The target is VPS26, retromer complex component B, from Neognathae.

Target sequence: KDLARPGEFTQSQTFDFEFTHVEKPYESYTGQNVKLRYFLRATVSRRLNDVVKEMDIVVHTLSTYPELNSSIKMEVGIEDCLHIEFEYNKSKYHLKDVIVGKIYFLLVRIKIKHMEIDIIKRETTGTGPNVYHENDTIAKYEIMDGAPVRGESIPIRLFLAGYELTPTMRDINKKFSVRYYLNLVLIDEEERRYFKQQEVVLWRKGDIVRKSMSHQAAIASQRFEGTSSHTEAKTPSQPAENNGRQ

Starting nanobody, numbered sequentially along the chain: EVQLVESGGGVVQPGRSLRLSCAASGFTLSDDAIHWVRQAPGKGLEWIGYIIFFDTTNYNPSLKSLVTISRDDSTNTLYLQMNSLRAEDTAIYYCAKAPANIAAPGGIGGLAYWGKGTLVTVSS

Predicted starting complex, target first:
């Protein structure tokens, strides 16, 4: 969009602009090996050199509570040694949510010295034979109140607030994914590791329903004064579904 | 059916490096603990290390500085990188799998599935 006619600038000027109906199918994301950014670029065309300034815009995908959000129930059994059932109360959590669950010990013939749940972020880039994974342990939540015995039920309450989490992103523009896993780990006195991983979906809650929704529209209409940025831009291929995708 | 097939063995000079491969089929490599184990001539089995989900590894302390275990989920293949090979590293090298959801350091007795092995000879 042209903001001014050719001519000479002798003093500071301010120009208004507005972009309506901008497609923003994906959330902004900065990871170890990939960036997805949105930005405004202003160019002052000059005879010798153009002046170019960029200003980044952070786009968040906001969702409401998913209609289908079943608990996750799983069993892990090692014959004659250990048998547990465990549950996470949901399969989808918002970024400030609390993961509520329990571990029930049906059989325990070994002494467990350590139990934890890890939150693992797995960033995947590439396709086919050129796939690269980056795993980042976001949290380790220790769940141990003495060695468990048969019939014991141990509660899980893992607060997600305070961690730097982003929503789950699957197959973004056929270039990258960001997935999250809960990894239950038990370690016995002989250093045997009993583990079970489970993918969960994280989503950004957009439950702010106020008259200030027009405030965000006004911020998006702000005048451009120029900033600098240097990162490649990605063109999203299509809107991602809401957080109800499985 | 679960199958493990080792390859990459052969004759190598002392001081050199060698990477062994273990092609897995019949299961998803990332869901299980997979081990490398070796047996030198006339000796018992020696546990080298394992890799589990999220690329977590655990090594025999006596070999830790000499070996690296990695995997490629896209090809369902496990690797053992060995460096600064010595004559005492001559052995048949196996990849082996424990039952799902369990990984034990040094726990050779719990490994239910084994490959046929690949021979590495370190010789001048």
């Amino acid at each position: 969009k042209d903001l001014a006619r050719p001519g000479e600038f002798t003093q500071s000027q301010t120009f208004d602009f507005e972009f309506t109906h901008v497609e923003k199918p994906y959330e902004s994301y900065t990871g170890q090996n990939v960036k997805l950014r949105y930005f405004l670029r202003a160019t002052v065309s000059r005879r010798l050199n153009d002046v170019v300034k960029e200003m980044d815009i952070v786009v968040h995908t906001l969702s409401t509570y998913p209609e289908l959000n079943s608990s996750i129930k799983m069993e892990v059994g090692i014959e004659d040694c250990l048998h547990i059932e465990f549950e996470y109360n949901k399969s989808k959590y918002h970024l400030k949510d609390v993961i509520v669950g329990k571990i029930y010990f049906l059989l325990v013939r070994i002494k467990i010295k350590h139990m934890e749940i890890d939150i693992i972020k797995r960033e995947t880039t590439g396709t086919g034979p050129n796939v690269y994974h980056e795993n980042d342990t976001i949290a380790k939540y220790e769940i141990m109140d003495g060695a468990p015995v048969r019939g014991e039920s141990i509660p899980i309450r893992l607060f997600l607030a305070g961690y730097e989490l982003t929503p789950t992103m699957r197959d973004i523009n056929k270039k990258f994914s960001v997935r999250y896993y809960l990894n239950l780990v038990l370690i016995d006195e002989e250093e045997r590791r009993y583990f079970k991983q489970q993918e969960v979906v994280l989503w950004r809650k957009g439950d702010i329903v106020r008259k200030s929704m027009s405030h965000q529209a006004a911020i998006a209409s702000q005048r451009f004064e120029g900033t600098s940025s240097h990162t490649e831009a990605k063109t999203p291929s299509q809107p991602a579904e809401n957080n109800g995708r499985q | 059916e679960v199958q493990l097939v080792e390859s990459g063995g052969g004759v190598v000079q002392p001081g050199r490096s060698l990477r062994l491969s273990c092609a897995a089929s019949g299961f998803t490599l990332s869901d299980d603990a997979i081990h490398w184990v070796r047996q030198a001539p006339g000796k018992g089995l020696e546990w080298i290390g394992y890799i589990i989900f999220f690329d977590t590894t655990n090594y025999n302390p006596s070999l830790k500085s000499l070996v690296t275990i990695s995997r490629d989920d896209s090809t369902n293949t496990l690797y053992l990188q060995m460096n600064s090979l010595r004559a005492e590293d001559t052995a048949i090298y196996y990849c082996a799998k424990a039952p799902a959801n369990i990984a034990a350091p040094g726990g050779i007795g719990g490994l239910a599935y084994w490959g046929k092995g690949t021979l590495v000879t370190v010789s001048s």

All structures and outcomes here are computed predictions, untested by experiment.

## Variant 1

Does F53P favour or disfavour binding to the target?

It is predicted to favour binding. In the binder's CDR2, Phe53 rests against target Tyr181 and Gln197, whereas Pro53 lies against target Phe195. CDR1 also joins in: Asp31 hydrogen-bonds to target Gln197, and Ala33 meets target Phe195. The compact, rigid proline may let both loops settle closer to this strand. The variant becomes the baseline.

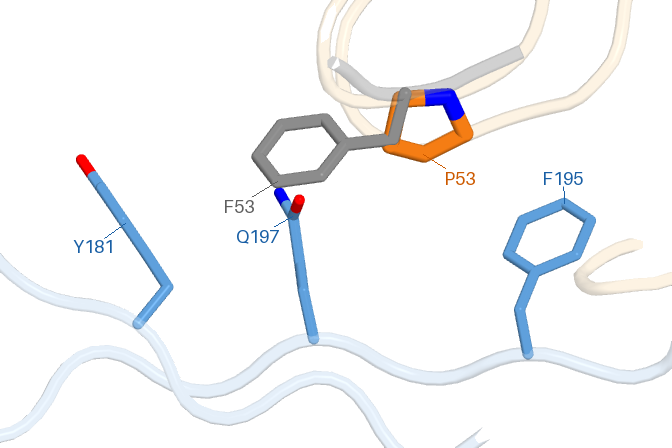
F53P with target Tyr181, Phe195 and Gln197, showing the old side chain in gray, the new one in orange and target residues in blue. Throughout, dashed lines are the polar contacts of just the one model drawn; some don't hold up in repeat predictions, and the text doesn't count them.

## Variant 2

Is A33W+F54L a good or a bad idea for binding?

A bad idea: predicted binding drops sharply, and the binder cannot be placed reliably. In the baseline, binder Ala33 touches target Phe195, while binder Phe54 nestles among target Ile120, Asn135, Tyr181, Asn183 and Gln197. Tryptophan may be too bulky for the first site, and leucine may cover the second poorly. Neither is kept.

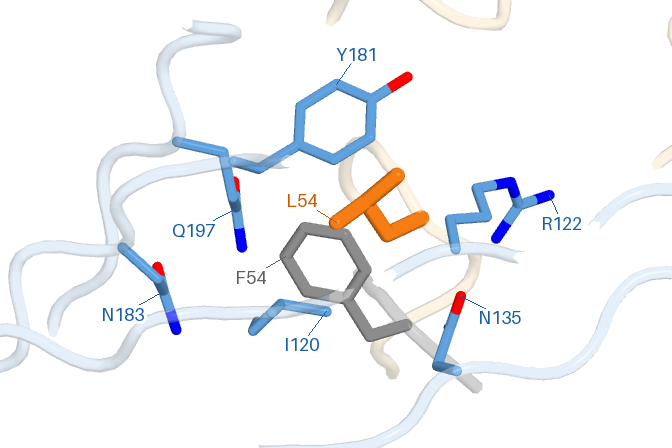
F54L among target Ile120, Asn135, Tyr181, Asn183 and Gln197.

## Variant 3

Does D55N raise binding?

It doesn't; predicted binding is about flat. Asp55 in CDR2 hydrogen-bonds to target Asn135, which the neutral Asn55 only grazes. Binder Asp73 loses its salt bridge to target Arg122, while binder Phe54 gains contact with that arginine. These polar links seem either modest in value or offset by the new packing. The baseline stands.

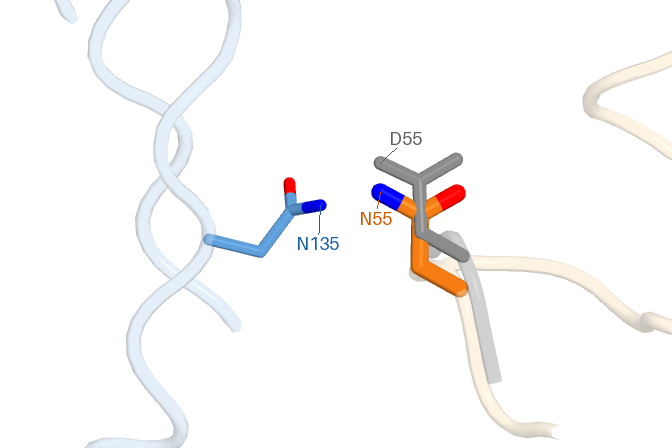
D55N beside target Asn135.

## Variant 4

Does S30G+P99M make this a better or a worse binder?

Neither; it is predicted to stay comparable. Position 30 in CDR1 just brushes target Gln197 as serine or glycine, and position 99 in CDR3 makes no lasting target contact as proline or methionine. Binder Phe54 picks up contact with target Arg122, but both substituted sites appear peripheral. The pair is dropped.

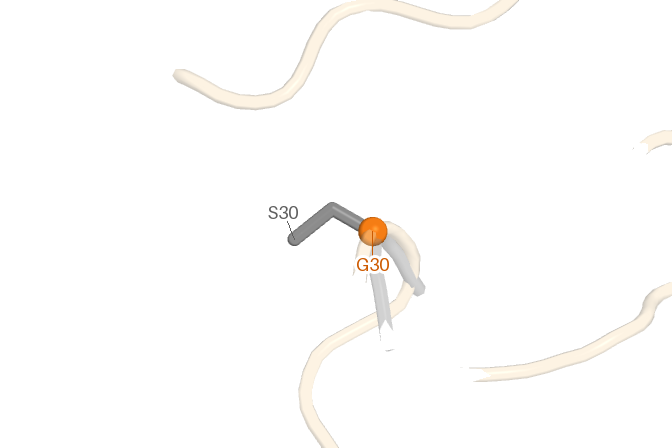
S30G, with no target residue near enough to draw.

## Variant 5

Say P99F+A100I goes into the binder: gain, loss or no real change in binding?

A predicted loss. Binder position 99 still has no stable partner on the target. Next to it, Ala100 only skims target Ile78, whereas Ile100 packs against target Gly77 and Ile78. The added contact does not explain the decline; two bulkier neighbours may disturb the shape of CDR3. The baseline is unchanged.

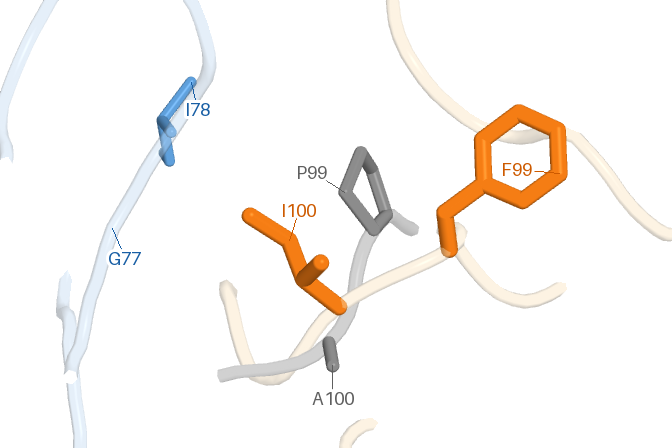
P99F+A100I with target Gly77 and Ile78.

## Variant 6

Is binding up, down or flat after Y50F+A103R?

Far down in the prediction, with no dependable binding arrangement. In the baseline, Tyr50 of CDR2 lightly touches target Arg193, and Ala103 of CDR3 forms a backbone-to-backbone hydrogen bond with it. A long, positive side chain beside that arginine could upset the pairing, although the lost tyrosine hydroxyl may also matter. Both substitutions are discarded.

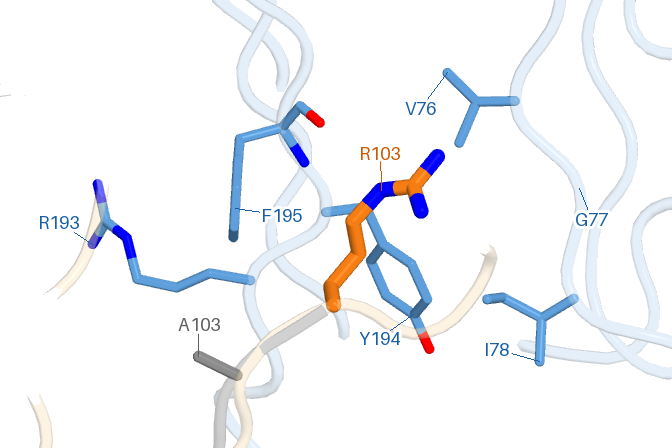
A103R, laid onto the earlier design's pose, with target Ile78, Arg193, Tyr194 and Phe195.

## Variant 7

Does I102V+G109D favour or disfavour binding?

It favours binding in the model. In CDR3, Val102 keeps the hydrophobic contacts that isoleucine makes with target Ile78 and Tyr194, while position 109 has no persistent target contact before or after. Binder Asp73 loses its salt bridge to target Arg122. The smaller valine may fit more comfortably, but the contacts offer no clear explanation. Both substitutions enter the baseline.

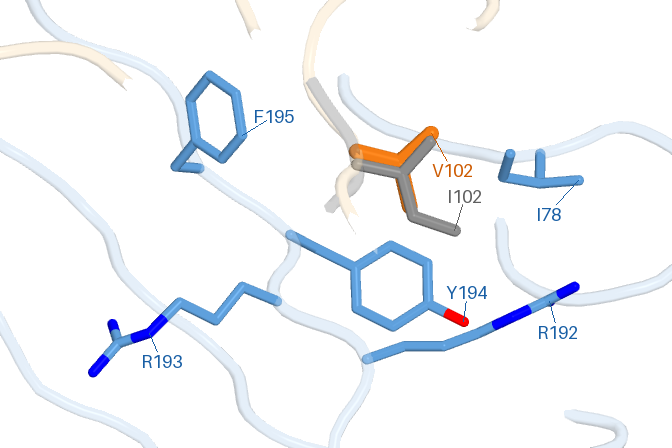
I102V with target Ile78 and Arg192 through Phe195.

## Variant 8

Is A33M a good or a bad idea for binding?

A bad idea: computed binding falls steeply, and no trustworthy placement emerges. Binder Ala33 sits directly against target Phe195, where there is probably room for a methyl group but not for methionine's longer chain. This lone substitution suggests that crowding here could also account for variant 2. Alanine stays.

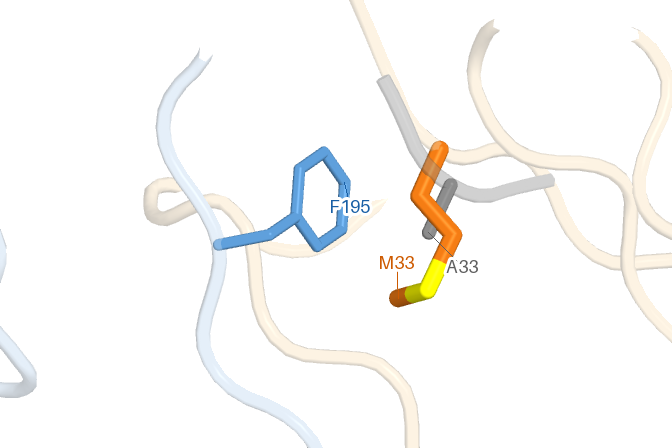
A33M beside target Phe195.

## Variant 9

Does A103L+A104D raise binding?

It doesn't; it greatly lowers predicted binding. Binder Leu103 keeps the backbone bond to target Arg193 and adds packing against target Arg193 and Phe195. Binder Asp104 touches target Arg192, as alanine does. However, binder Asn101 loses a hydrogen bond to the backbone of target Phe195. Leucine's bulk may displace it, though aspartate could share the blame. Neither is retained.

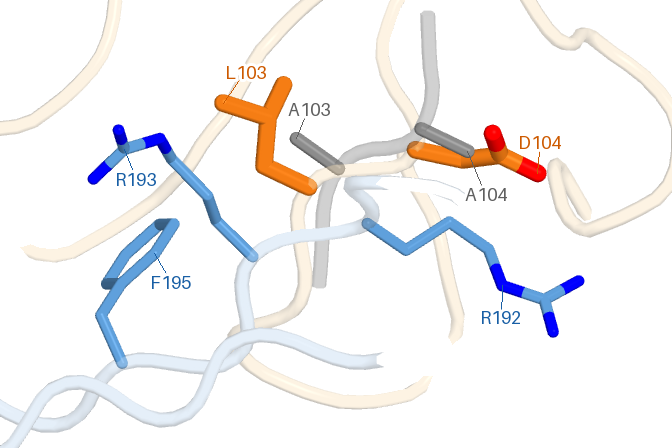
A103L+A104D with target Arg192, Arg193 and Phe195.

## Variant 10

Does F54I+V102I give a better or a worse binder?

A much worse one, by prediction. Binder Ile54 retains most of phenylalanine's partners but loses target Asn183. Binder Ile102 touches target Ile78 and Tyr194, like valine, and the salt bridge from binder Asp73 to target Arg122 returns. Since earlier baselines tolerate Ile102, losing the broad aromatic ring is the likelier main cause. The baseline holds.

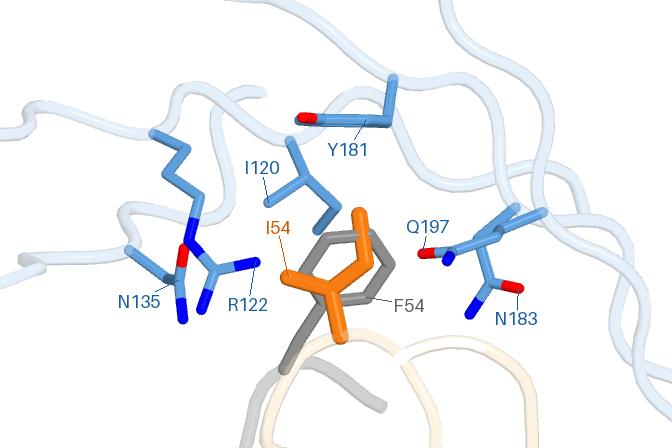
F54I among target Ile120, Asn135, Tyr181, Asn183 and Gln197.

## Variant 11

Suppose the binder carries D32R+F54I: gain, loss or no real change?

A large predicted loss. Position 32 in CDR1 hardly reaches target Phe195 with either charge, while binder Ile54 gives up target Asn183 and Gln197. New links from binder Ser30's backbone to target Gln197 and from binder Asp73 to target Arg122 do not compensate. Suspicion again falls on F54I, though it is not tested alone. The pair is set aside.

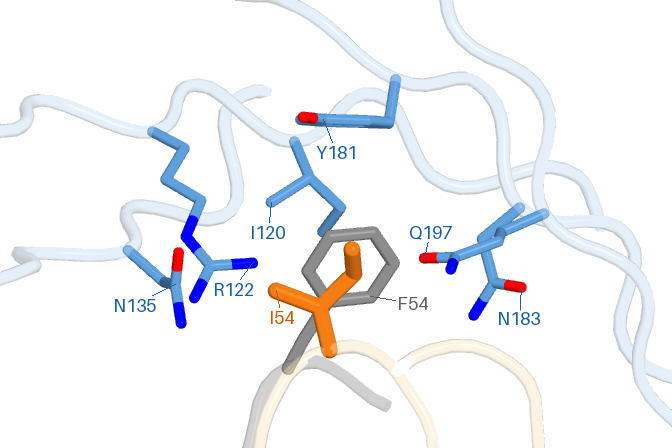
F54I with target Ile120, Arg122, Asn135, Tyr181, Asn183 and Gln197.

## Variant 12

Up, down or flat: where does binding go after A33F+A103M?

Sharply down in the model, which finds no convincing complex. Both binder alanines lie close to one target strand, Ala33 against Phe195 and Ala103 paired with the backbone of Arg193. Enlarging either could hold the binder away from it. Both alanines remain.

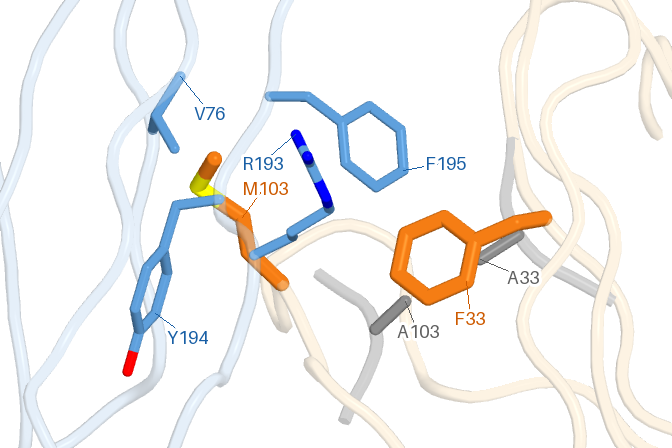
A33F+A103M, laid onto the earlier design's pose, with target Val76, Arg193, Tyr194 and Phe195.

## Variant 13

Does A104E+G110L favour or disfavour binding?

It is expected to favour binding. In CDR3, Glu104 keeps alanine's contact with target Arg192 and adds a salt bridge to it, despite lying near the negative target Glu190. Leu110 reaches target Ile78, where glycine has no regular contact. Binder Phe54 gains a backbone hydrogen bond to target Asn135, and binder Pro105 leaves target Glu191. Charge pairing, hydrophobic burial or both could supply the benefit. This becomes the baseline.

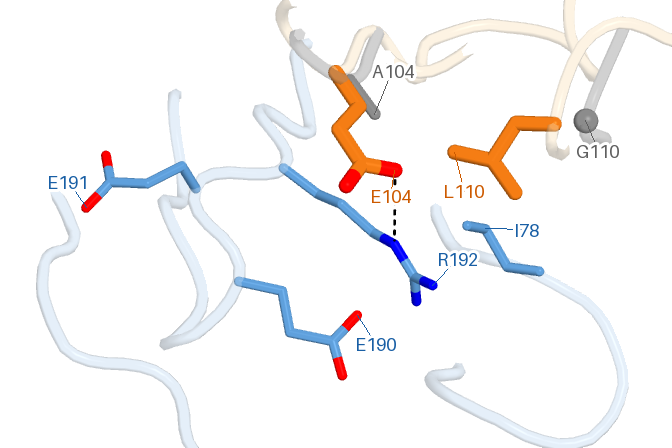
A104E+G110L with target Ile78, Glu190, Glu191 and Arg192.

## Variant 14

Is E104A+D109G a good or a bad idea for binding?

Neither, really; modelled binding holds steady. Binder Ala104 still touches target Arg192 without the salt bridge, and binder position 109 remains unengaged. The backbone bond from binder Phe54 to target Asn135 disappears. Unless the two reversions cancel out, this points to I102V and G110L as the useful halves of their pairs. The baseline keeps Glu104 and Asp109.

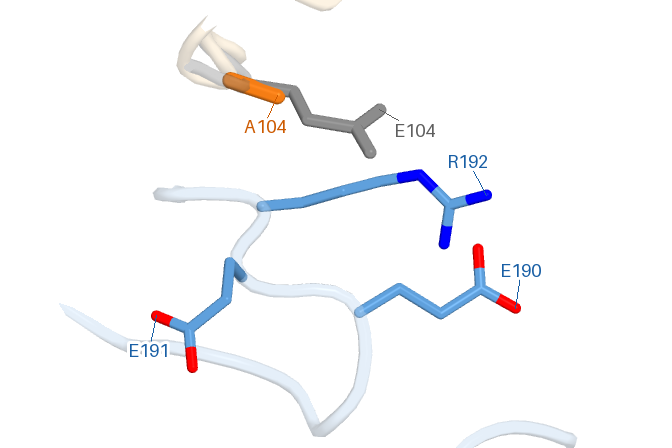
E104A with target Glu190, Glu191 and Arg192.

## Variant 15

Does F54R+D55E raise binding?

It doesn't; predicted binding is far lower. Binder Arg54 still touches target Ile120 and Asn135 and hydrogen-bonds to target Gln197, but it loses target Tyr181 and Asn183 and presses a positive charge against target Arg122. Binder Glu55 preserves the hydrogen bond to target Asn135, while binder Val102 loses target Ile78. Poorer packing and repulsion plausibly explain the drop. Neither substitution is kept.

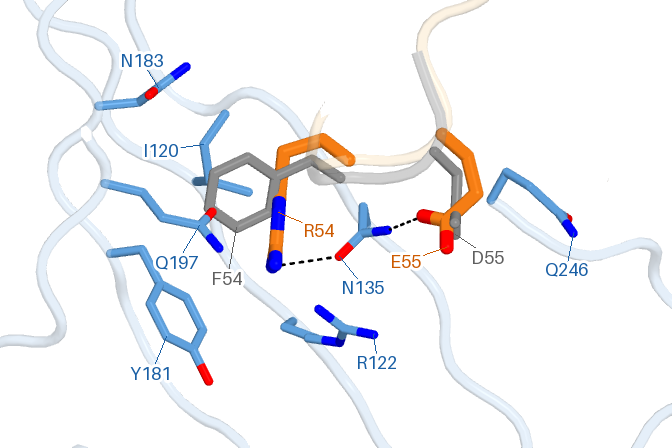
F54R+D55E with target Ile120, Arg122, Asn135, Tyr181, Asn183 and Gln197.

## Variant 16

Is the binder better or worse with A33F+N101M?

Much worse in the prediction, with no reliable docking position. In the baseline, Asn101 of CDR3 packs against target Phe195 and hydrogen-bonds to its backbone through both main chain and side chain. Methionine lacks that side-chain amide, and binder Phe33 probably crowds the same target residue. The two effects cannot be separated, and the baseline stays.

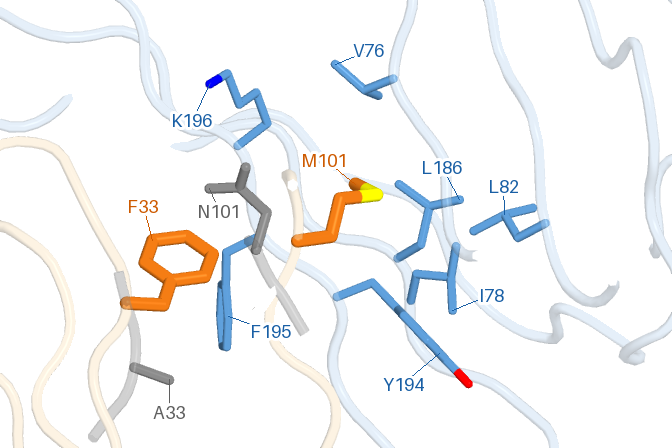
A33F+N101M with target Val76, Ile78, Tyr194, Phe195 and Lys196.

## Variant 17

Say P53I+N101W is introduced: gain, loss or no real change in binding?

A large computed loss. Binder Ile53 touches target Phe195 and Gln197, as proline does. Binder Trp101 keeps the main-chain bond and packing with target Phe195 and spreads onto target Val76, Gly77, Ile78, Leu82, Ile84 and Tyr194. Binder Pro105 also regains target Glu191. Losing asparagine's side-chain hydrogen bond or proline's rigidity may outweigh all this extra contact. The pair is not carried forward.

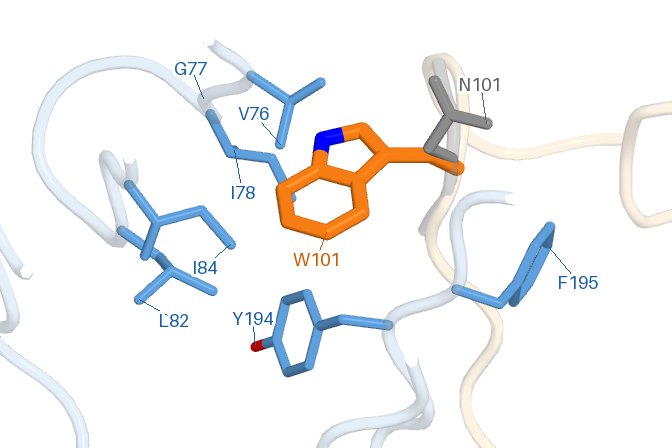
N101W with target Val76, Gly77, Ile78, Leu82, Ile84, Tyr194 and Phe195.

## The overall best design

Variant 13 comes out on top. It carries F53P+I102V+A104E+G109D+G110L and is predicted to bind far better than the starting nanobody.

Final sequence: EVQLVESGGGVVQPGRSLRLSCAASGFTLSDDAIHWVRQAPGKGLEWIGYIIPFDTTNYNPSLKSLVTISRDDSTNTLYLQMNSLRAEDTAIYYCAKAPANVAEPGGIDLLAYWGKGTLVTVSS

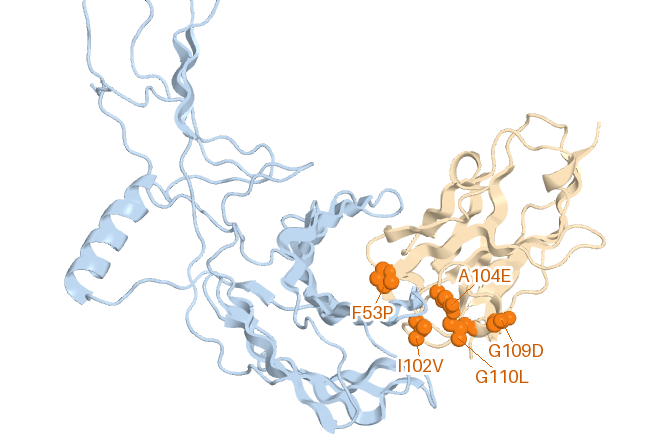
The final complex, with the target in pale blue, the binder in pale orange and side chains that differ from the start as orange spheres.

## What this target wants

The predictions favour a binder that fits closely along the target strand from Arg192 to Gln197. Binder Asn101 and Ala103 pair with its backbone, while small Ala33, Ile52 and compact Pro53 gather around target Phe195. Aromatic Phe54 on the binder covers the patch around target Ile120, Tyr181 and Asn183, and aliphatic Val102 and Leu110 suit target Ile78. The polar contacts of binder Asp55, Asp73 and Glu104 appear less important.

The predictions argue against enlarging binder positions 33 and 103 or replacing Phe54 or Asn101. Every such variant fares far worse, although only position 33 is tested alone. A positive charge beside target Arg122 also looks unfavourable, as does bulk that adds contact at the cost of a hydrogen bond to the target's backbone.